# Design review: a minibinder against an Aha1-like domain protein

The starting design is a 79-residue minibinder that rests two helices against strands and loops of its target, an Activator of Hsp90 ATPase homologue 1/2-like C-terminal domain-containing protein from Pseudomonadota.

Target sequence: MKIITETKIPAPLDVVWHAFNDPNDILQWDSCGEWHTITASNDLKVGGLLELRIESKVGKSGFDFAAIYTQVETNRLIEWRQMDDDRLIRVDFSENGTGTIVRQTFNADPTIPSNEERADWQGVLDNFGRYVTAKHNI

Starting design: SEEIIALAEAYRLRVEHLEYGKEQVAAMIAEVLENKDNMSEKERKVLARYLRIYARTVRLLERKKEEYAIVKPLAEAAS

Binder helix 1 runs from the target's M83 and D84, across the strand carrying F63 and D64, to the loop at K60 and S61. Helix 2 presents mostly basic side chains to the target's D85, D86, D109 and T111.

All structures and binding outcomes here come from a prediction model, not from measurement. Each round is compared with the reference, the best design so far, and substitutions always refer to the binder.

## 1. Q24Y+E31Q

Binder Q24 hydrogen-bonds to target R53 and lies against F63, while binder E31 hydrogen-bonds to the target's K60–S61 loop. The pair is predicted to be strongly deleterious, and the starting design remains the reference. The variant has no reliable placement on the target. Crowding by tyrosine or weaker bonds from an uncharged glutamine could be responsible, but this round cannot separate them.

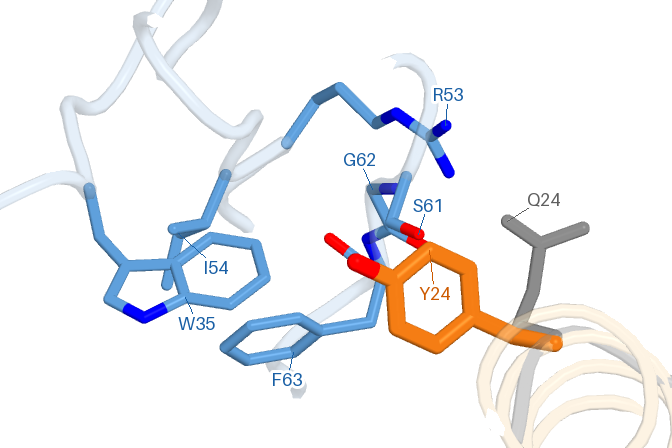
Q24Y, overlaid on the reference pose near target W35, R53 and F63, with the old side chain gray, the new one orange and target residues blue. Throughout, dashed lines are the polar contacts of just the one model drawn; some don't hold up in repeat predictions, and the text doesn't count them.

## 2. Y50I

Binder Y50, on helix 2, only grazes target W35. Isoleucine here is expected to hurt badly and is dropped. No convincing bound arrangement emerges, which so slight a contact does not explain. The ring may support the binder's own helix packing.

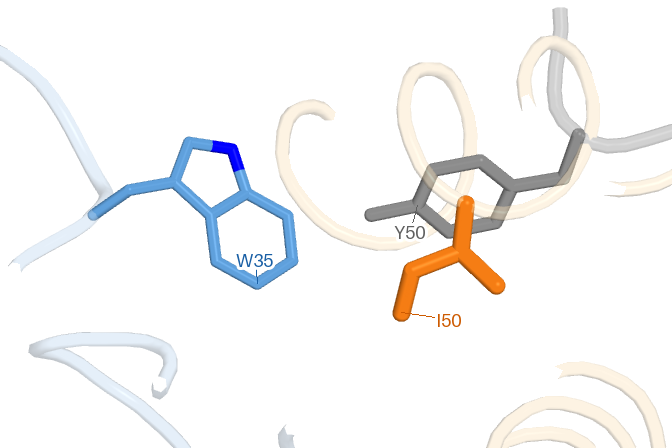
Y50I beside target W35.

## 3. R14T

Binder R14, on helix 1, rests against target M83. Threonine is computed to be highly favorable, and this variant becomes the reference. T14 keeps the M83 contact, and binder L60 now meets target D86. A compact, uncharged residue probably suits the methionine better than a long arginine and may let both helices settle more closely.

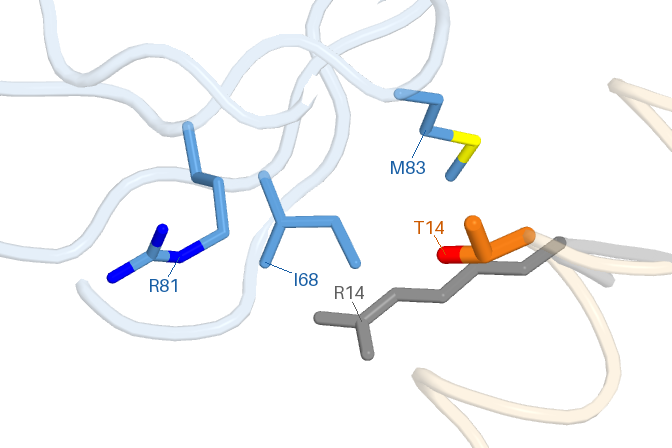
R14T with target I68, R81 and M83.

## 4. R56L

On helix 2, binder R56 touches target D85 and forms a salt bridge with D109. The substitution is predicted to be severely deleterious, so arginine stays. The model cannot place the variant with confidence. Leucine has neither the charge nor the reach of arginine, and likely leaves this acidic patch without a partner.

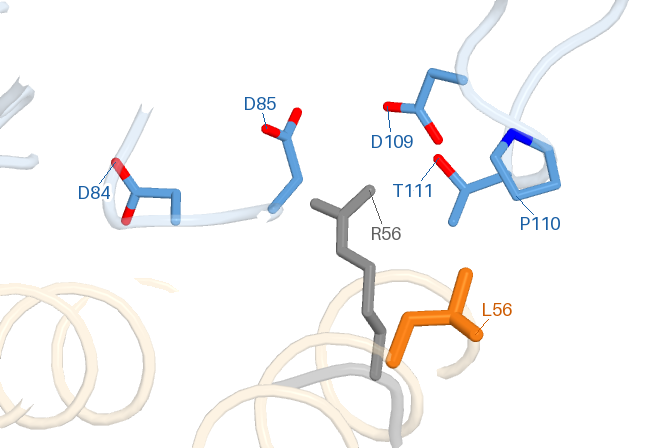
R56L, overlaid on the reference pose near target D85, D109 and T111.

## 5. Y20A

The ring of binder Y20, on helix 1, lies against target D64. Trimming it to alanine is expected to help, and Y20A joins R14T in the reference. A20 makes no lasting target contact, but binder Q24 gains a hydrogen bond to D64. Removing the ring plausibly opens the aspartate to a better polar partner.

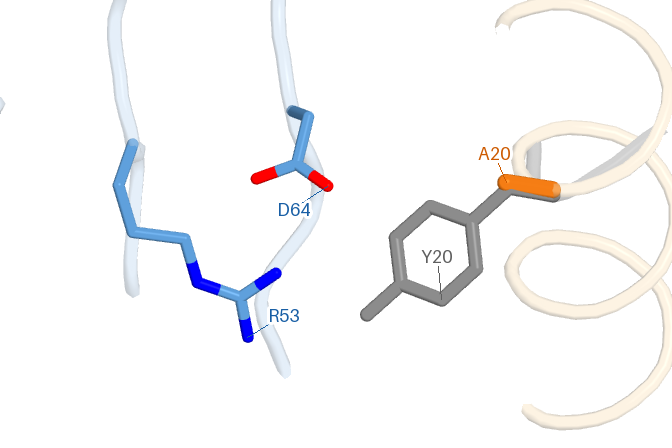
Y20A with target R53 and D64.

## 6. R52Y+I53T

Binder R52 and I53 both touch target T111, and the arginine also hydrogen-bonds to its backbone. Together the substitutions are computed to be unfavorable, and neither is kept. Y52 still touches T111 but lacks the hydrogen bond, and T53 has no steady contact. Binder L18 and R56 also lose their packing against target D84 and D85, respectively. A looser hold on the T111 loop may affect the wider interface, though either substitution could be the cause.

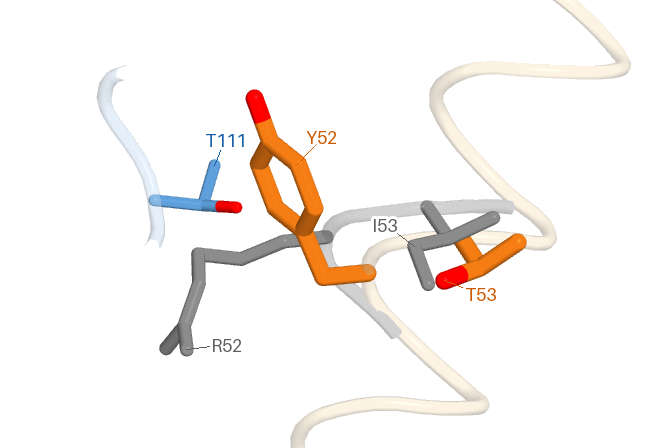
R52Y+I53T around target T111.

## 7. L13I

Binder L13, on helix 1, sits against target L49. Its isomer is predicted to be neutral, leaving the reference unchanged. I13 retains L49 and also reaches target M83. Either aliphatic side chain seems adequate for this hydrophobic patch, and the added contact brings no evident gain.

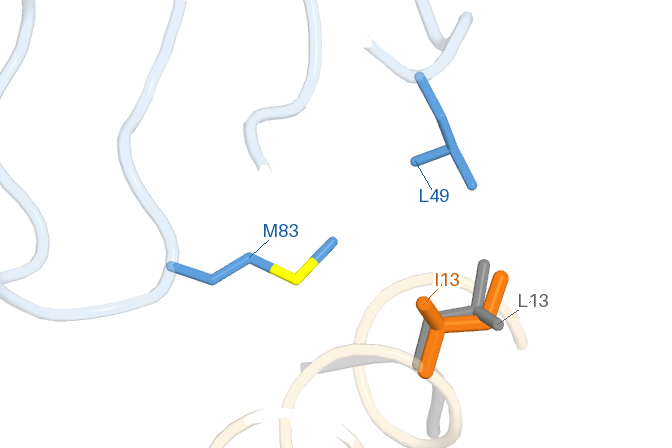
L13I with target L49 and M83.

## 8. Q24R+R52Q

Binder Q24 now lies against target F63 and hydrogen-bonds to both the backbone and side chain of D64. Binder R52 bonds to the backbone of target T111. This combination is expected to hurt and is set aside. R24 merely brushes F63, and Q52 scarcely reaches T111. Binder E31 also loses a hydrogen bond to target S61, and binder R56 its contact with target D85. Both sites may need a particular side-chain length to form their bonds, but their shares of the loss are unknown.

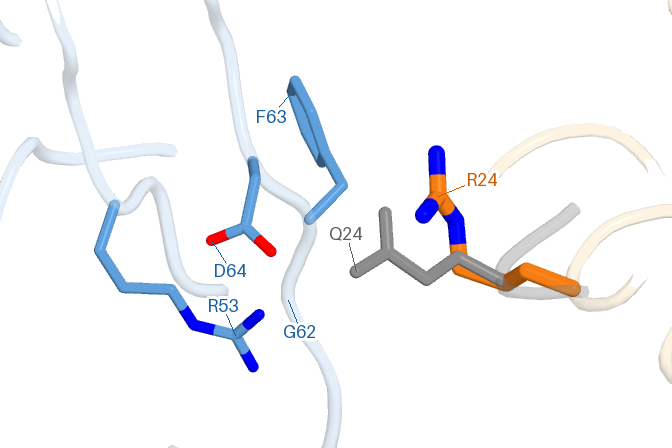
Q24R with target R53, F63 and D64.

## 9. T14M+Q24H

Binder T14 touches target M83, and binder Q24 engages target F63 and D64. The result is computed to be very unfavorable, so the reference stands. There is no dependable pose to inspect. Methionine may bring back the excess length of arginine at position 14, or histidine may fail to reproduce glutamine's hydrogen bonds.

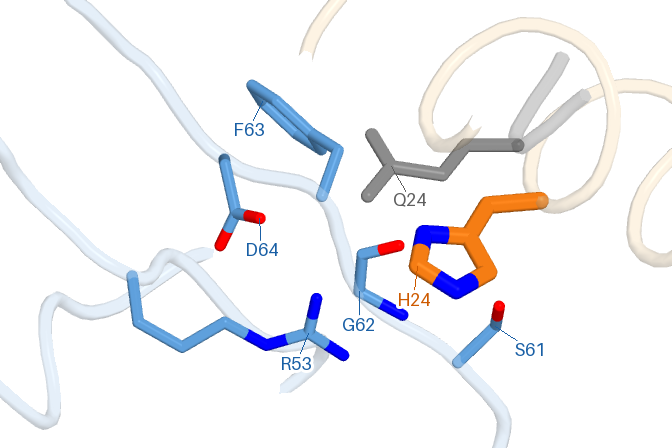
Q24H with target R53, F63 and D64.

## 10. L60M

Binder L60, on helix 2, lies along target D85 and D86. Methionine is expected to make little difference and is not adopted. It covers the same residues. Elsewhere, binder E31 gains a bond to the backbone of target S61, while binder L18 loses contact with target D84. The position appears to accept either medium-sized nonpolar side chain.

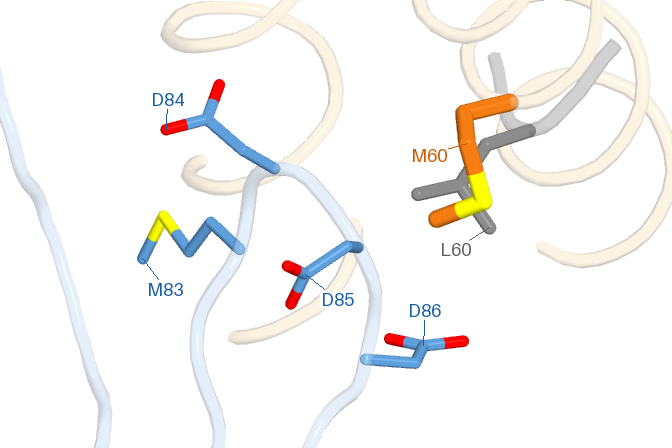
L60M alongside target M83 through D86.

## 11. L60F+K64E

Binder L60 contacts target D85 and D86, and one helical turn away K64 forms a salt bridge with that same D86. The pair is predicted to be deleterious and is not carried forward. F60 extends its contacts to target D84, and binder E31 gains a bond to the backbone of target S61, but E64 finds no stable partner. Reversing the charge beside an aspartate is the likeliest cost, although a penalty from phenylalanine cannot be excluded.

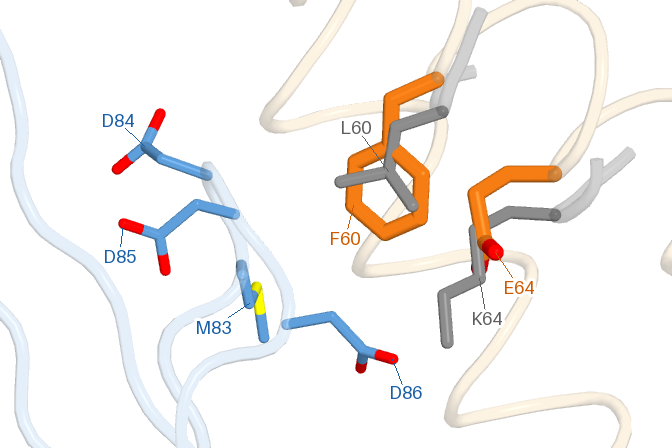
L60F+K64E with target D84, D85 and D86.

## 12. G21Y+I53V

Binder G21, on helix 1, has no persistent target contact, while binder I53 touches target T111. These substitutions are predicted to be beneficial, and both enter the reference. Y21 reaches target F63 and D84, and V53 preserves the T111 contact. Binder E31 also gains packing against target K60 and a bond to the S61 backbone. The ring probably fills space left by glycine, and tyrosine generally supports a helix better, but neither substitution is tested alone.

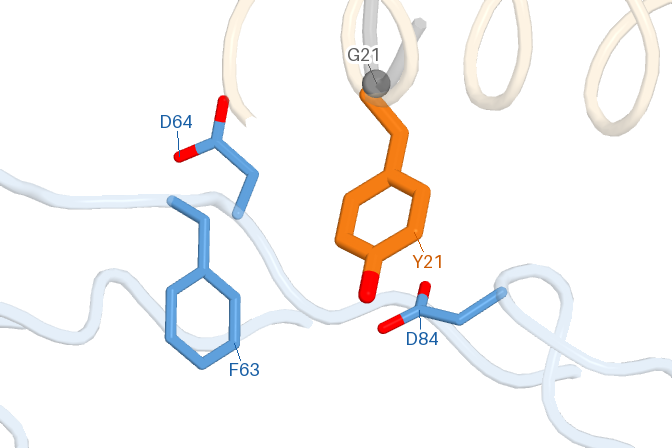
G21Y with target F63, D64 and D84.

## 13. Y21F

Binder Y21 contacts target F63 and D84, and phenylalanine removes only its hydroxyl. The change is computed to be neutral, so tyrosine stays. F21 keeps the same partners, suggesting that the ring matters more than the hydroxyl. Binder M28 and E31 pick up target S61 and G59, respectively, and binder K42 forms a salt bridge with target E34, all without a net gain.

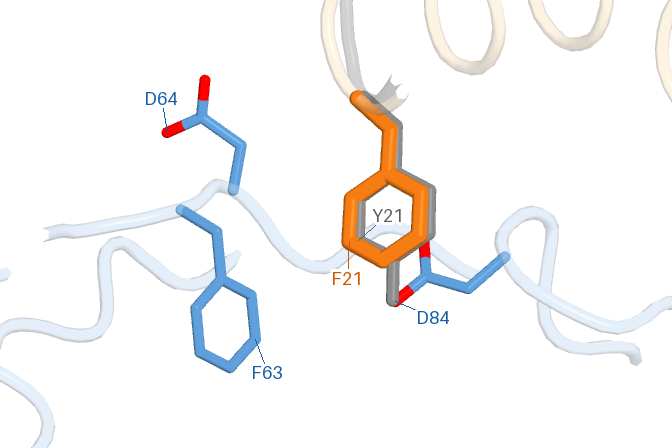
Y21F with target F63, D64 and D84.

## 14. L18I

Binder L18, on helix 1, rests against target D84. Isoleucine is expected to hurt greatly, and leucine is retained. The variant yields no trustworthy pose, and the original contact does not account for so large an effect. Branching next to the backbone may disturb the helix or fit poorly in a tight space.

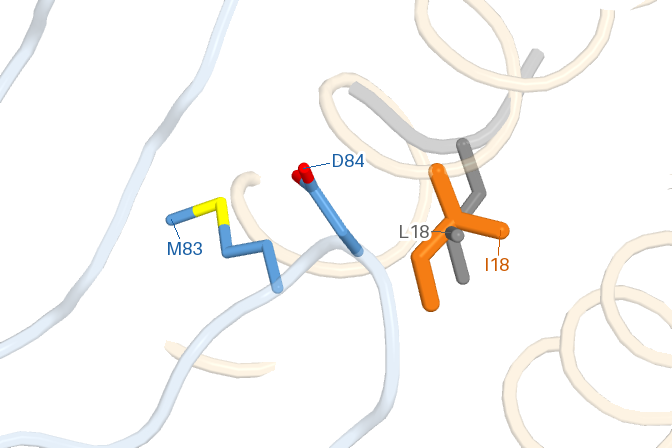
L18I, overlaid on the reference pose near target M83 and D84.

## 15. T14V

Binder T14 sits against target M83, and valine exchanges its hydroxyl for a methyl group. The predicted effect is neutral, and the reference keeps threonine. V14 holds the same contact, while binder M28 and E31 add contacts with target S61 and G59. Compact size seems to count for more here than hydrogen bonding.

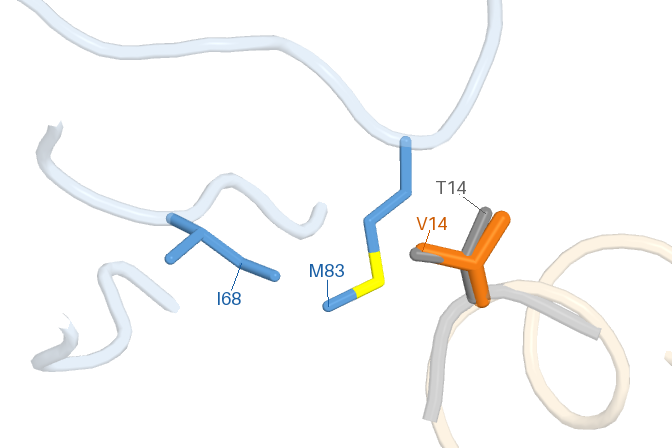
T14V with target I68 and M83.

## 16. H17L

Binder H17 nestles among target D64, F65, A66, M83 and D84, and hydrogen-bonds to D84. Leucine is computed to be highly unfavorable and is rejected. The model finds no well-defined complex. This partly acidic pocket probably needs the flat, polar ring, since leucine would cover the aspartate without offering a hydrogen bond.

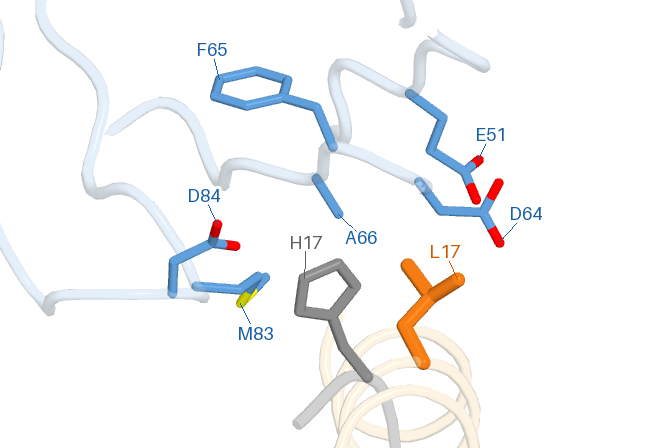
H17L, overlaid on the reference pose among target D64, F65, A66, M83 and D84.

## 17. Q24Y

Tyrosine is now tried alone in place of binder Q24, which touches target F63 and bonds to the backbone and side chain of D64. It is predicted to be strongly deleterious, so glutamine remains. Y24 still hydrogen-bonds to D64, but the binder adopts a different pose, suggesting that the ring does not fit the original site. Q24Y could therefore explain round 1, although the surrounding design has since changed.

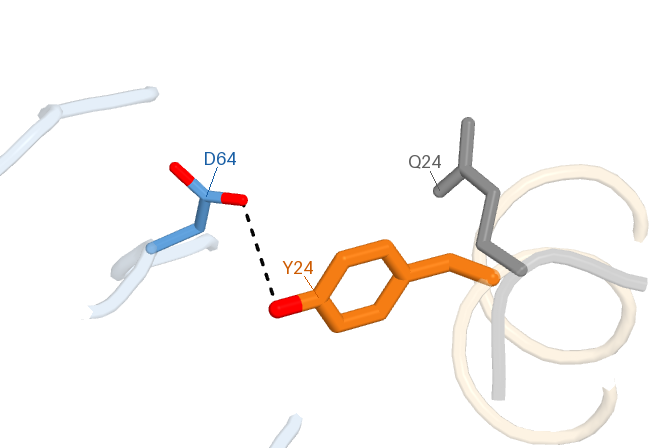
Q24Y near target D64, with the reference binder overlaid on the variant's pose.

## 18. V46K

Binder V46, on helix 2, makes no consistent contact with the target. Lysine is expected neither to help nor to hurt, and is not kept. K46 forms a salt bridge with target E34, and binder M28 gains contact with target S61. A peripheral charge pair may only just repay the cost of shedding water and ordering a flexible side chain.

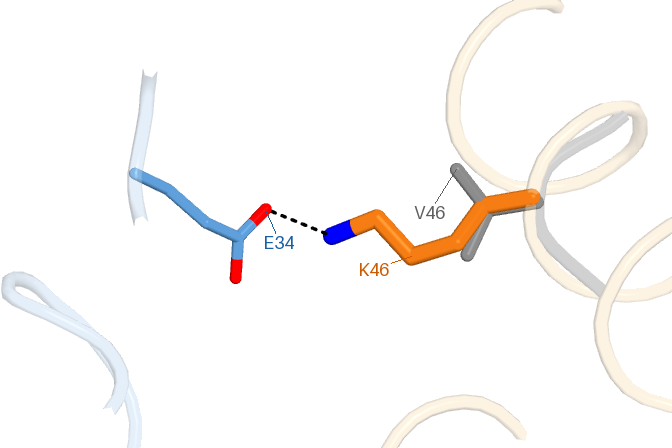
V46K beside target E34.

## The best design and what the target wants

The best design overall is the reference from round 12, carrying R14T+Y20A+G21Y+I53V. It is computed to be far more favorable than the start, with a confidently predicted interface.

Final design: SEEIIALAEAYRLTVEHLEAYKEQVAAMIAEVLENKDNMSEKERKVLARYLRVYARTVRLLERKKEEYAIVKPLAEAAS

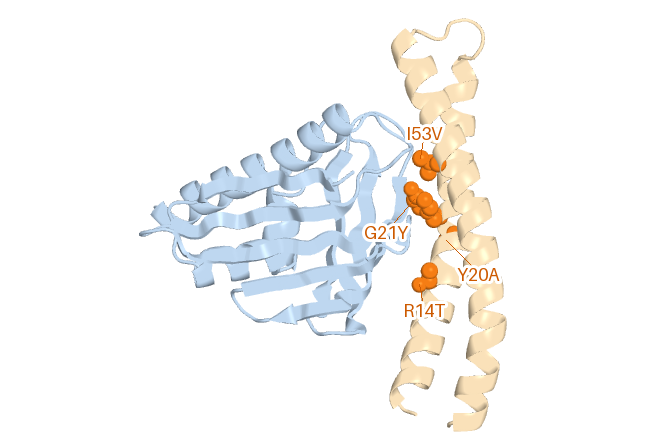
The whole final complex, with the target pale blue, the binder pale orange and side chains that differ from the start as orange spheres.

On binder helix 1, the predictions favor a polar center: H17 bonded to target D84, and Q24 bonded to target D64. Around it they favor a compact threonine or valine at 14, leucine at 18 and a small residue at 20. Position 13 accepts leucine or isoleucine. Tyrosine or phenylalanine at 21 covers target F63, though the gain over glycine is seen only together with I53V. Binder M28 and E31 complete this face against target W35 and the K60–S61 loop, but neither is varied alone.

On binder helix 2, the predictions favor positive charge facing the target's aspartates. The clearest evidence is for R56, which joins R49 in pairing with target D109, while binder R63 and K64 pair with target D86. The preferred helix also keeps Y50, has R52 and V53 against target T111, and takes leucine or methionine at 60.

The predictions argue against H17L, L18I, Q24Y, Y50I and R56L, and against a return to arginine at 14. Every variant that replaces binder Q24, R52 or K64 fares worse, although most of that evidence comes from paired substitutions. Extra contacts at the rim bring little predicted benefit, so preserving the central hydrogen bonds and salt bridges comes first.